# Design review: a nanobody against a bacterial HTH cro/C1-type protein

The nanobody covered a largely helical surface of a bacterial HTH cro/C1-type domain-containing protein. This surface combined two adjacent tyrosines, a nonpolar methionine and leucine, a lysine-arginine pair and an acidic loop.

Target sequence: MGIKVCLEDVLKKRGMTSKELCKLVNITEANLSVLRSGKAKGVRFHTINRICYYLDCDVGDILKFDGNLEEEDDHET

Starting nanobody: EVQLLESGGGEVQPGGSLRLSCAASGFTVSSYHMSWYRQAPGKQREWVSVITRDGKTLYAESVKGRFTISRDNAKNTLYLQMSSLRAEDTAVYYCARWGNISRSPGPISWGQGTLVTVKP

Co-folded model of the target and the binder:
Amino acid sequence: MGIKVCLEDVLKKRGMTSKELCKLVNITEANLSVLRSGKAKGVRFHTINRICYYLDCDVGDILKFDGNLEEEDDHET
Amino acid sequence: EVQLLESGGGEVQPGGSLRLSCAASGFTVSSYHMSWYRQAPGKQREWVSVITRDGKTLYAESVKGRFTISRDNAKNTLYLQMSSLRAEDTAVYYCARWGNISRSPGPISWGQGTLVTVKP
């Protein structure tokens, strides 16, 4: 997918570390690390809801589209 | 209009205590995540603590166990109880209201700041 989970800008604006976010949202650091890496293939709306609530931001702050489809070739067959 | 007025700063000896207050007007403190930040001379402003509108509290590691954030909804006032103060706690302390979900991420409304000086 051409959608990525991006938390760096929001964390910077709040002055908060990812460890502090994990405590506030009640998710594991491992879970957050996967989300931040851009390698997560799914995320629950519930998780997105809590991140947005506790960081006081919108979904568009944490989910970004890079303009691409998945890296699979979709040209001639 | 949103206004945040900090008070309670001053000089204190190491190990001492102070309570900062932030009187809010133009909004209800319990409807927003409310936070304290601080800025030491020549440094960037750093986050200290937050109380969320649902009542969770969280602290920067450097102040955990020494500072307590609270609010009094009847007085529409945010507090920071500081204890076991150290020289590195010397800074201007700012009351802050985080923006709500309507903007991305919501802008911070700032108070004017109150100076805390911990004597060396």

All structures and binding effects described here were computed, and none was measured in a laboratory. Residues are numbered sequentially along each chain, without an antibody numbering scheme.

At the start, binder H33 in CDR1 and T52, R53, D54 and K56 in CDR2 gathered around target Y53 and Y54. The binder's framework residues Y37 and W47 covered target R14 through M16, while CDR3 reached target R14 and the loop around D56. Each trial mutated the reference, meaning the best design so far, and was compared with it.

## Trial 1

K56Y+L58K+W98N+P105Y was predicted to diminish binding sharply. In the starting binder, K56 had hydrogen-bonded to target L24 and Y54, L58 had lain against target E20, K23 and L24, and W98 and P105 had covered the target's K13, R14 and acidic loop. The variant could not be placed reliably, and no single mutation could be blamed.

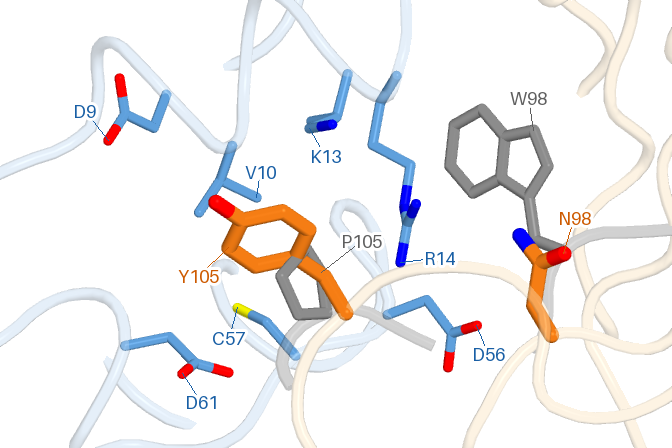
P105Y+W98N near target K13, R14 and D56, with old side chains gray, new ones orange and target residues blue. These views use one predicted model apiece and draw its polar contacts as dashes; the text follows the consensus of the predictions, so the two can differ.

## Trial 2

With G99K, predicted binding was weaker. The backbone of this CDR3 glycine had hydrogen-bonded to target D56. Lysine might seem a natural partner for that acid, but the modelled complex was too uncertain to show what it did.

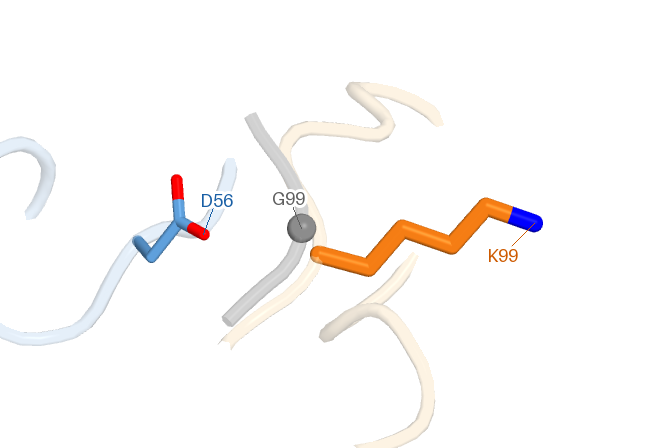
G99K beside target D56.

## Trial 3

G99L was inferior by the score. The residue's backbone hydrogen bond moved from target D56 to R14, while binder G106 lost its bond to R14. The added bulk may have rearranged CDR3 at a cost that new contacts elsewhere did not repay.

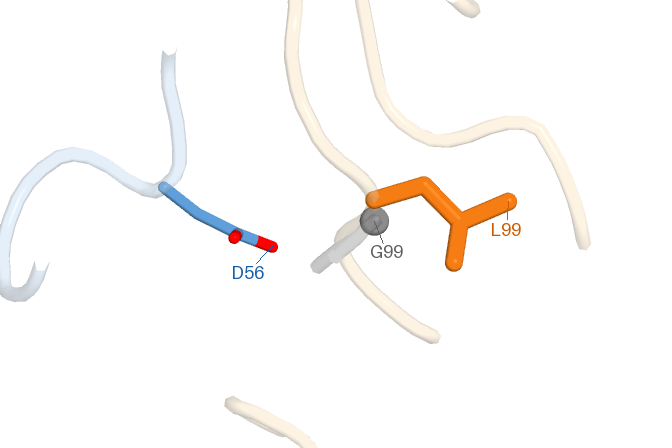
G99L beside target D56.

## Trial 4

T52F+I101L was predicted to boost binding and became the reference. In CDR2, F52 kept threonine's contact with target Y54 and also reached M16 and L24. In CDR3, where I101 had only grazed the target, L101 settled against its V10, R14 and C57 and formed a backbone hydrogen bond with its D56. Both mutations plausibly buried more nonpolar surface, though neither was tested alone.

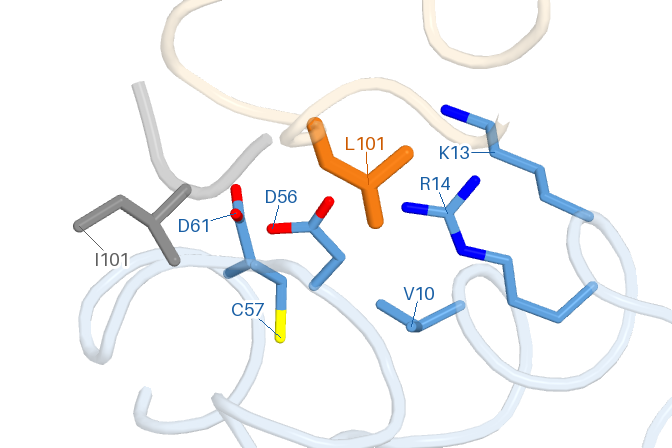
I101L near target V10, R14 and C57, with the old binder laid onto the new pose.

## Trial 5

G99L, made in the new reference, was predicted to be strongly deleterious. Its backbone hydrogen bond switched from target R14 to D56, and binder L101 and S102 lost their bonds to target D56 and D61, respectively. Leucine apparently unsettled this arrangement of CDR3.

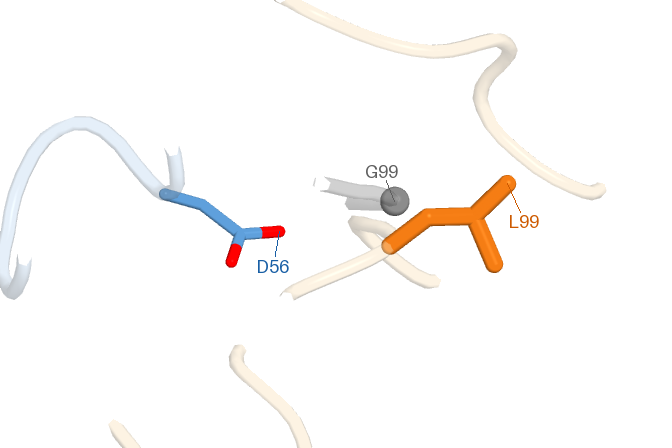
G99L next to target D56.

## Trial 6

The G99E+R103Y variant was expected to be a much weaker binder. In CDR3, E99 lost the backbone bond to target R14, Y103 found no lasting partner, and L101 came away from target V10 and R14. Placing a carboxylate near target D56 may have contributed.

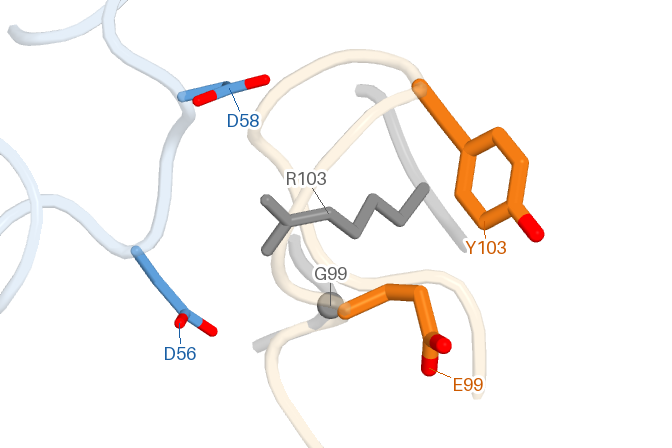
G99E+R103Y with target D56 and D58.

## Trial 7

R53N+Y59W+G99A+L101F was far inferior by the score. Binder N53 gained a hydrogen bond to target Y53, and W59 stayed peripheral. Binder F101, however, lacked leucine's contacts with target V10 and R14, and the backbone at binder position 99 switched from target R14 to D56. A poorer CDR3 fit was a likely cause.

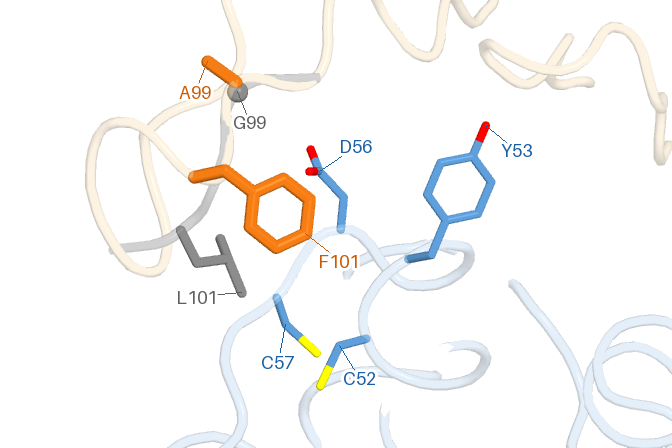
L101F+G99A near target D56 and C57, with the old binder laid onto the new pose.

## Trial 8

For D54V+L58K+G99Y+N100Y, predicted binding was much weaker. The mutations removed the binder's D54 and N100 side chains, which had hydrogen-bonded to target Y54 and D56, respectively, and added bulk to CDR3. No dependable binding geometry emerged to show which change mattered.

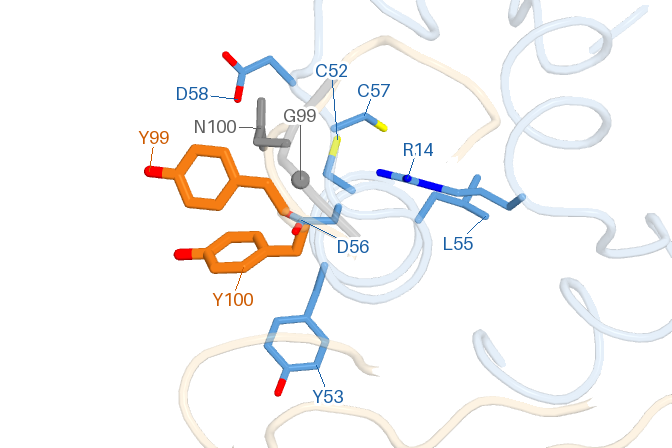
N100Y+G99Y near target R14, D56 and C57, with the variant laid onto the earlier pose.

## Trial 9

W98E was predicted to diminish binding. The CDR3 tryptophan had rested against target R14, and glutamate formed a salt bridge with it instead. Binder H33 also lost its packing against target Y54. An ion pair, which is costly to desolvate, was apparently a poor substitute for a broad aromatic face.

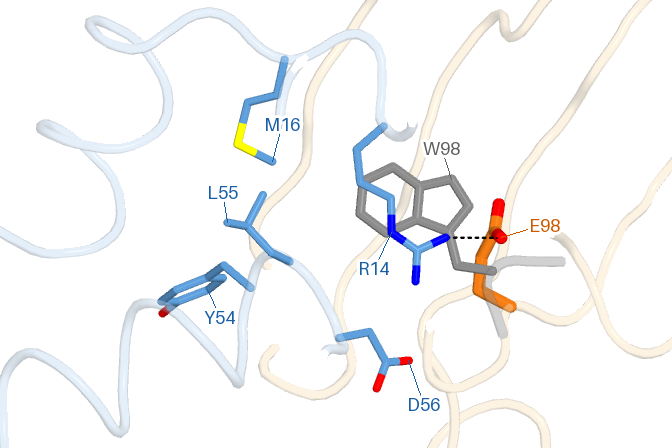
W98E with target R14, M16 and D56.

## Trial 10

L58A was predicted to be beneficial and was carried forward. Alanine largely gave up this CDR2 position's contacts with target M16 and E20. In exchange, the binder's framework W47 met target M16, and its K64 formed a salt bridge with target E20, although binder E61 also neared that acid. The smaller side chain may have let the framework sit closer.

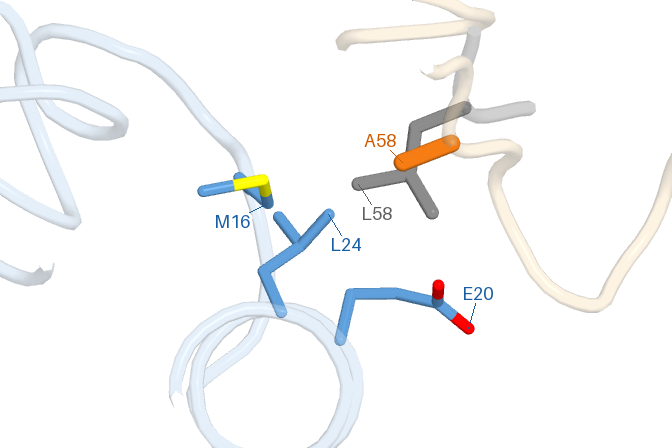
L58A with target M16, E20 and L24.

## Trial 11

G106D made predicted binding far weaker. This CDR3 position lost its backbone hydrogen bond to target R14. Binder P105 picked up such a bond, but framework Y37 lost both its bond and its packing with that arginine, suggesting that in this reference the disturbance spread beyond the loop.

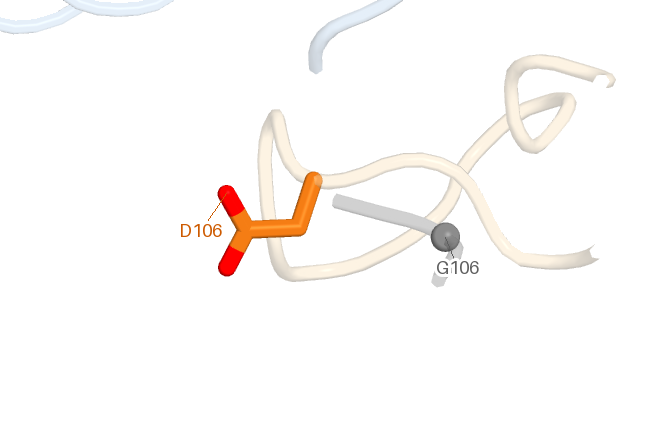
G106D, with the old binder laid onto the new pose and no target residue close enough to draw.

## Trial 12

V50I+R53G+N100D+G106P was predicted to be highly deleterious. Binder P106 kept the backbone contact with target R14 and added packing on target D56 and C57. Binder G53 nearly lost touch with target Y53, and I50 and D100 made no stable contacts. Lost tyrosine packing or added charge near the acidic loop could have been responsible.

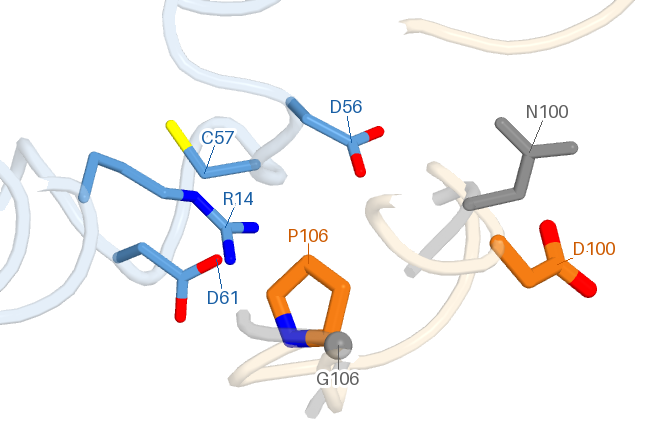
G106P+N100D near target R14, D56 and C57.

## Trial 13

S31D+G99L+L101I+G106D was superior by the score and became the reference. Binder L101 had by now packed only against target C57, whereas I101 also reached V10, K13, R14 and D61 and bonded to the D56 backbone. The backbones of binder L99 and S102 bonded to target R14 and D61, respectively, while binder D31 and D106 had no persistent partners. G99L and G106D had each scored poorly alone in earlier references, so the gain probably depended on the combination reseating CDR3.

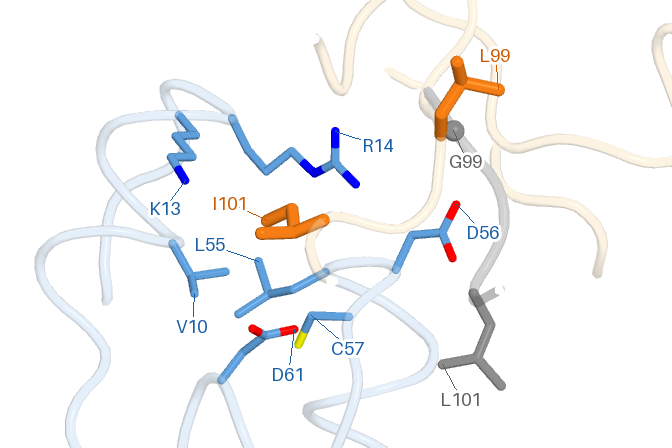
L101I+G99L near target V10, R14 and D56, with the old binder laid onto the new pose.

## Trial 14

D54W+W98Y was expected to give a far weaker binder. Binder D54 had hydrogen-bonded to target Y53 and Y54, and W98 had covered target R14. Tryptophan may have been too large for the aspartate's site, but the variant's placement was too uncertain to tell.

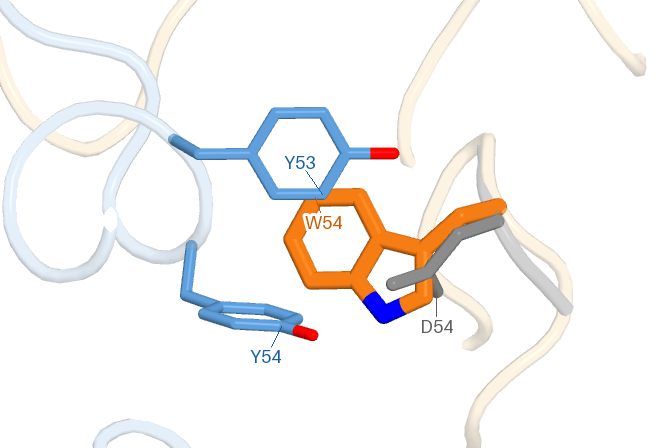
D54W beside target Y53 and Y54, with the variant laid onto the earlier pose.

## Trial 15

Y59F+S102D was predicted to be neutral, so the reference stayed. Either ring at binder position 59 merely brushed target E20. Binder D102 traded serine's bonds to target D61 for one to the target's D58 backbone and sat near both acids. A new backbone bond from binder N100 to target D56 may have offset the repulsion.

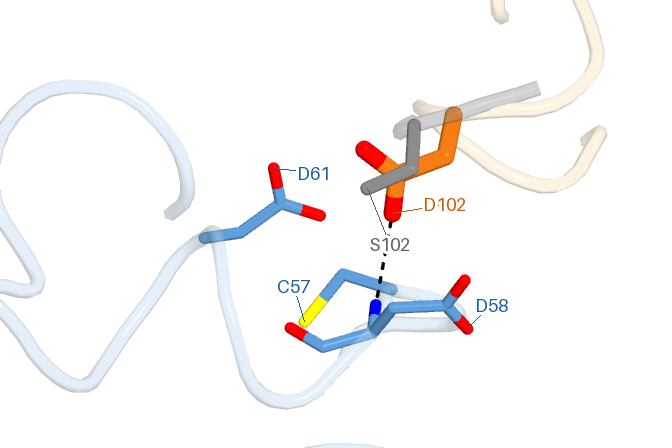
S102D with target C57, D58 and D61.

## Trial 16

R53Y+D54V+S102N+R103V was predicted to diminish binding greatly. The binder lost the D54 side chain that had bonded to target Y54, the S102 hydroxyl at target D61, and the R103 charge paired with target D58. Without a trustworthy model of the complex, these losses remained only possible causes.

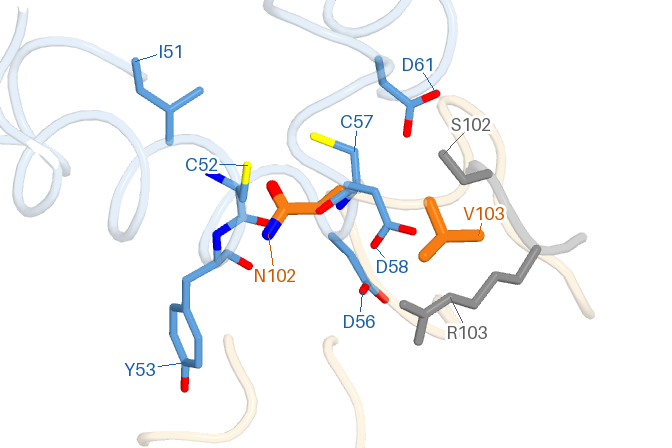
S102N+R103V near target D58 and D61, with the variant laid onto the earlier pose.

## Trial 17

With H33V+W98Q, predicted binding was much weaker. Binder H33 had lain against target Y53 and Y54 and bonded to the Y53 backbone, while W98 had covered target R14. Removing both rings plausibly weakened both patches, although the new contacts could not be reliably modelled.

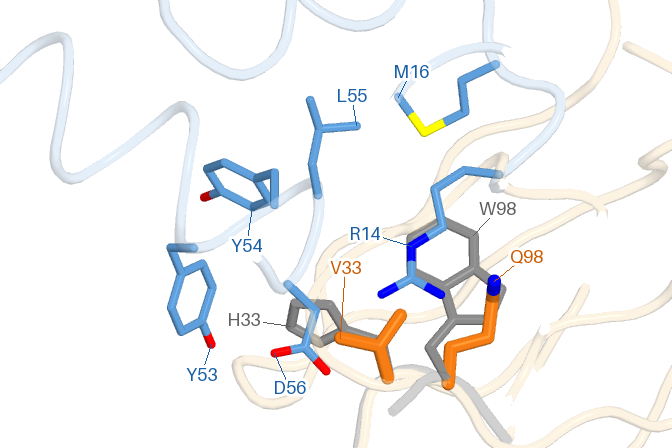
W98Q+H33V near target R14, Y53 and Y54, with the variant laid onto the earlier pose.

## The final design and what this target wants

The best design came from trial 13 and was far superior to the start by the score. It carried S31D+T52F+L58A+G99L+G106D, with position 101 back at isoleucine.

Final nanobody: EVQLLESGGGEVQPGGSLRLSCAASGFTVSDYHMSWYRQAPGKQREWVSVIFRDGKTAYAESVKGRFTISRDNAKNTLYLQMSSLRAEDTAVYYCARWLNISRSPDPISWGQGTLVTVKP

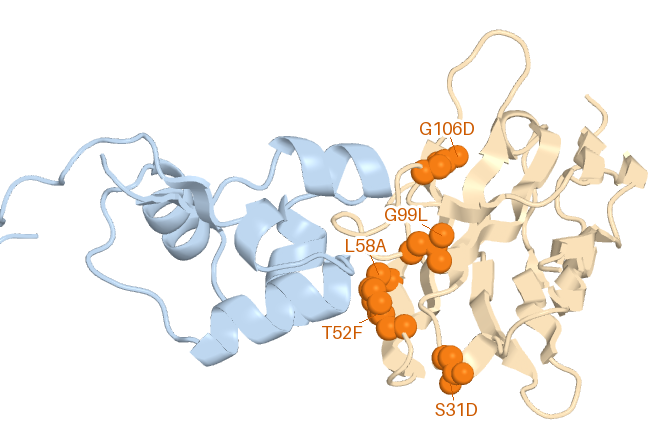
The final complex, with the target pale blue, the binder pale orange and side chains that differ from the start as orange spheres.

Around target Y53 and Y54, the predictions favored hydrogen-bonding side chains at binder H33, D54 and K56, with packing from R53 and an aromatic F52 that also reached target L24. At target R14, they favored the binder's aromatic Y37 and W98. At binder position 58, a small alanine was preferred to leucine.

In CDR3, the favored arrangement placed an aliphatic residue at 101 against target V10, R14 and C57, supported by backbone hydrogen bonds. The hydroxyl of binder S102 and the positive charge of R103 met target D61 and D58, respectively.

The predictions argued against trading binder W98 for a salt bridge and, on the evidence of combined mutations only, against replacing H33 or D54 with nonpolar residues. They also disfavored the single substitutions tried at binder G99 and G106, where leucine and aspartate were accepted only within a joint change that seated residue 101 more fully.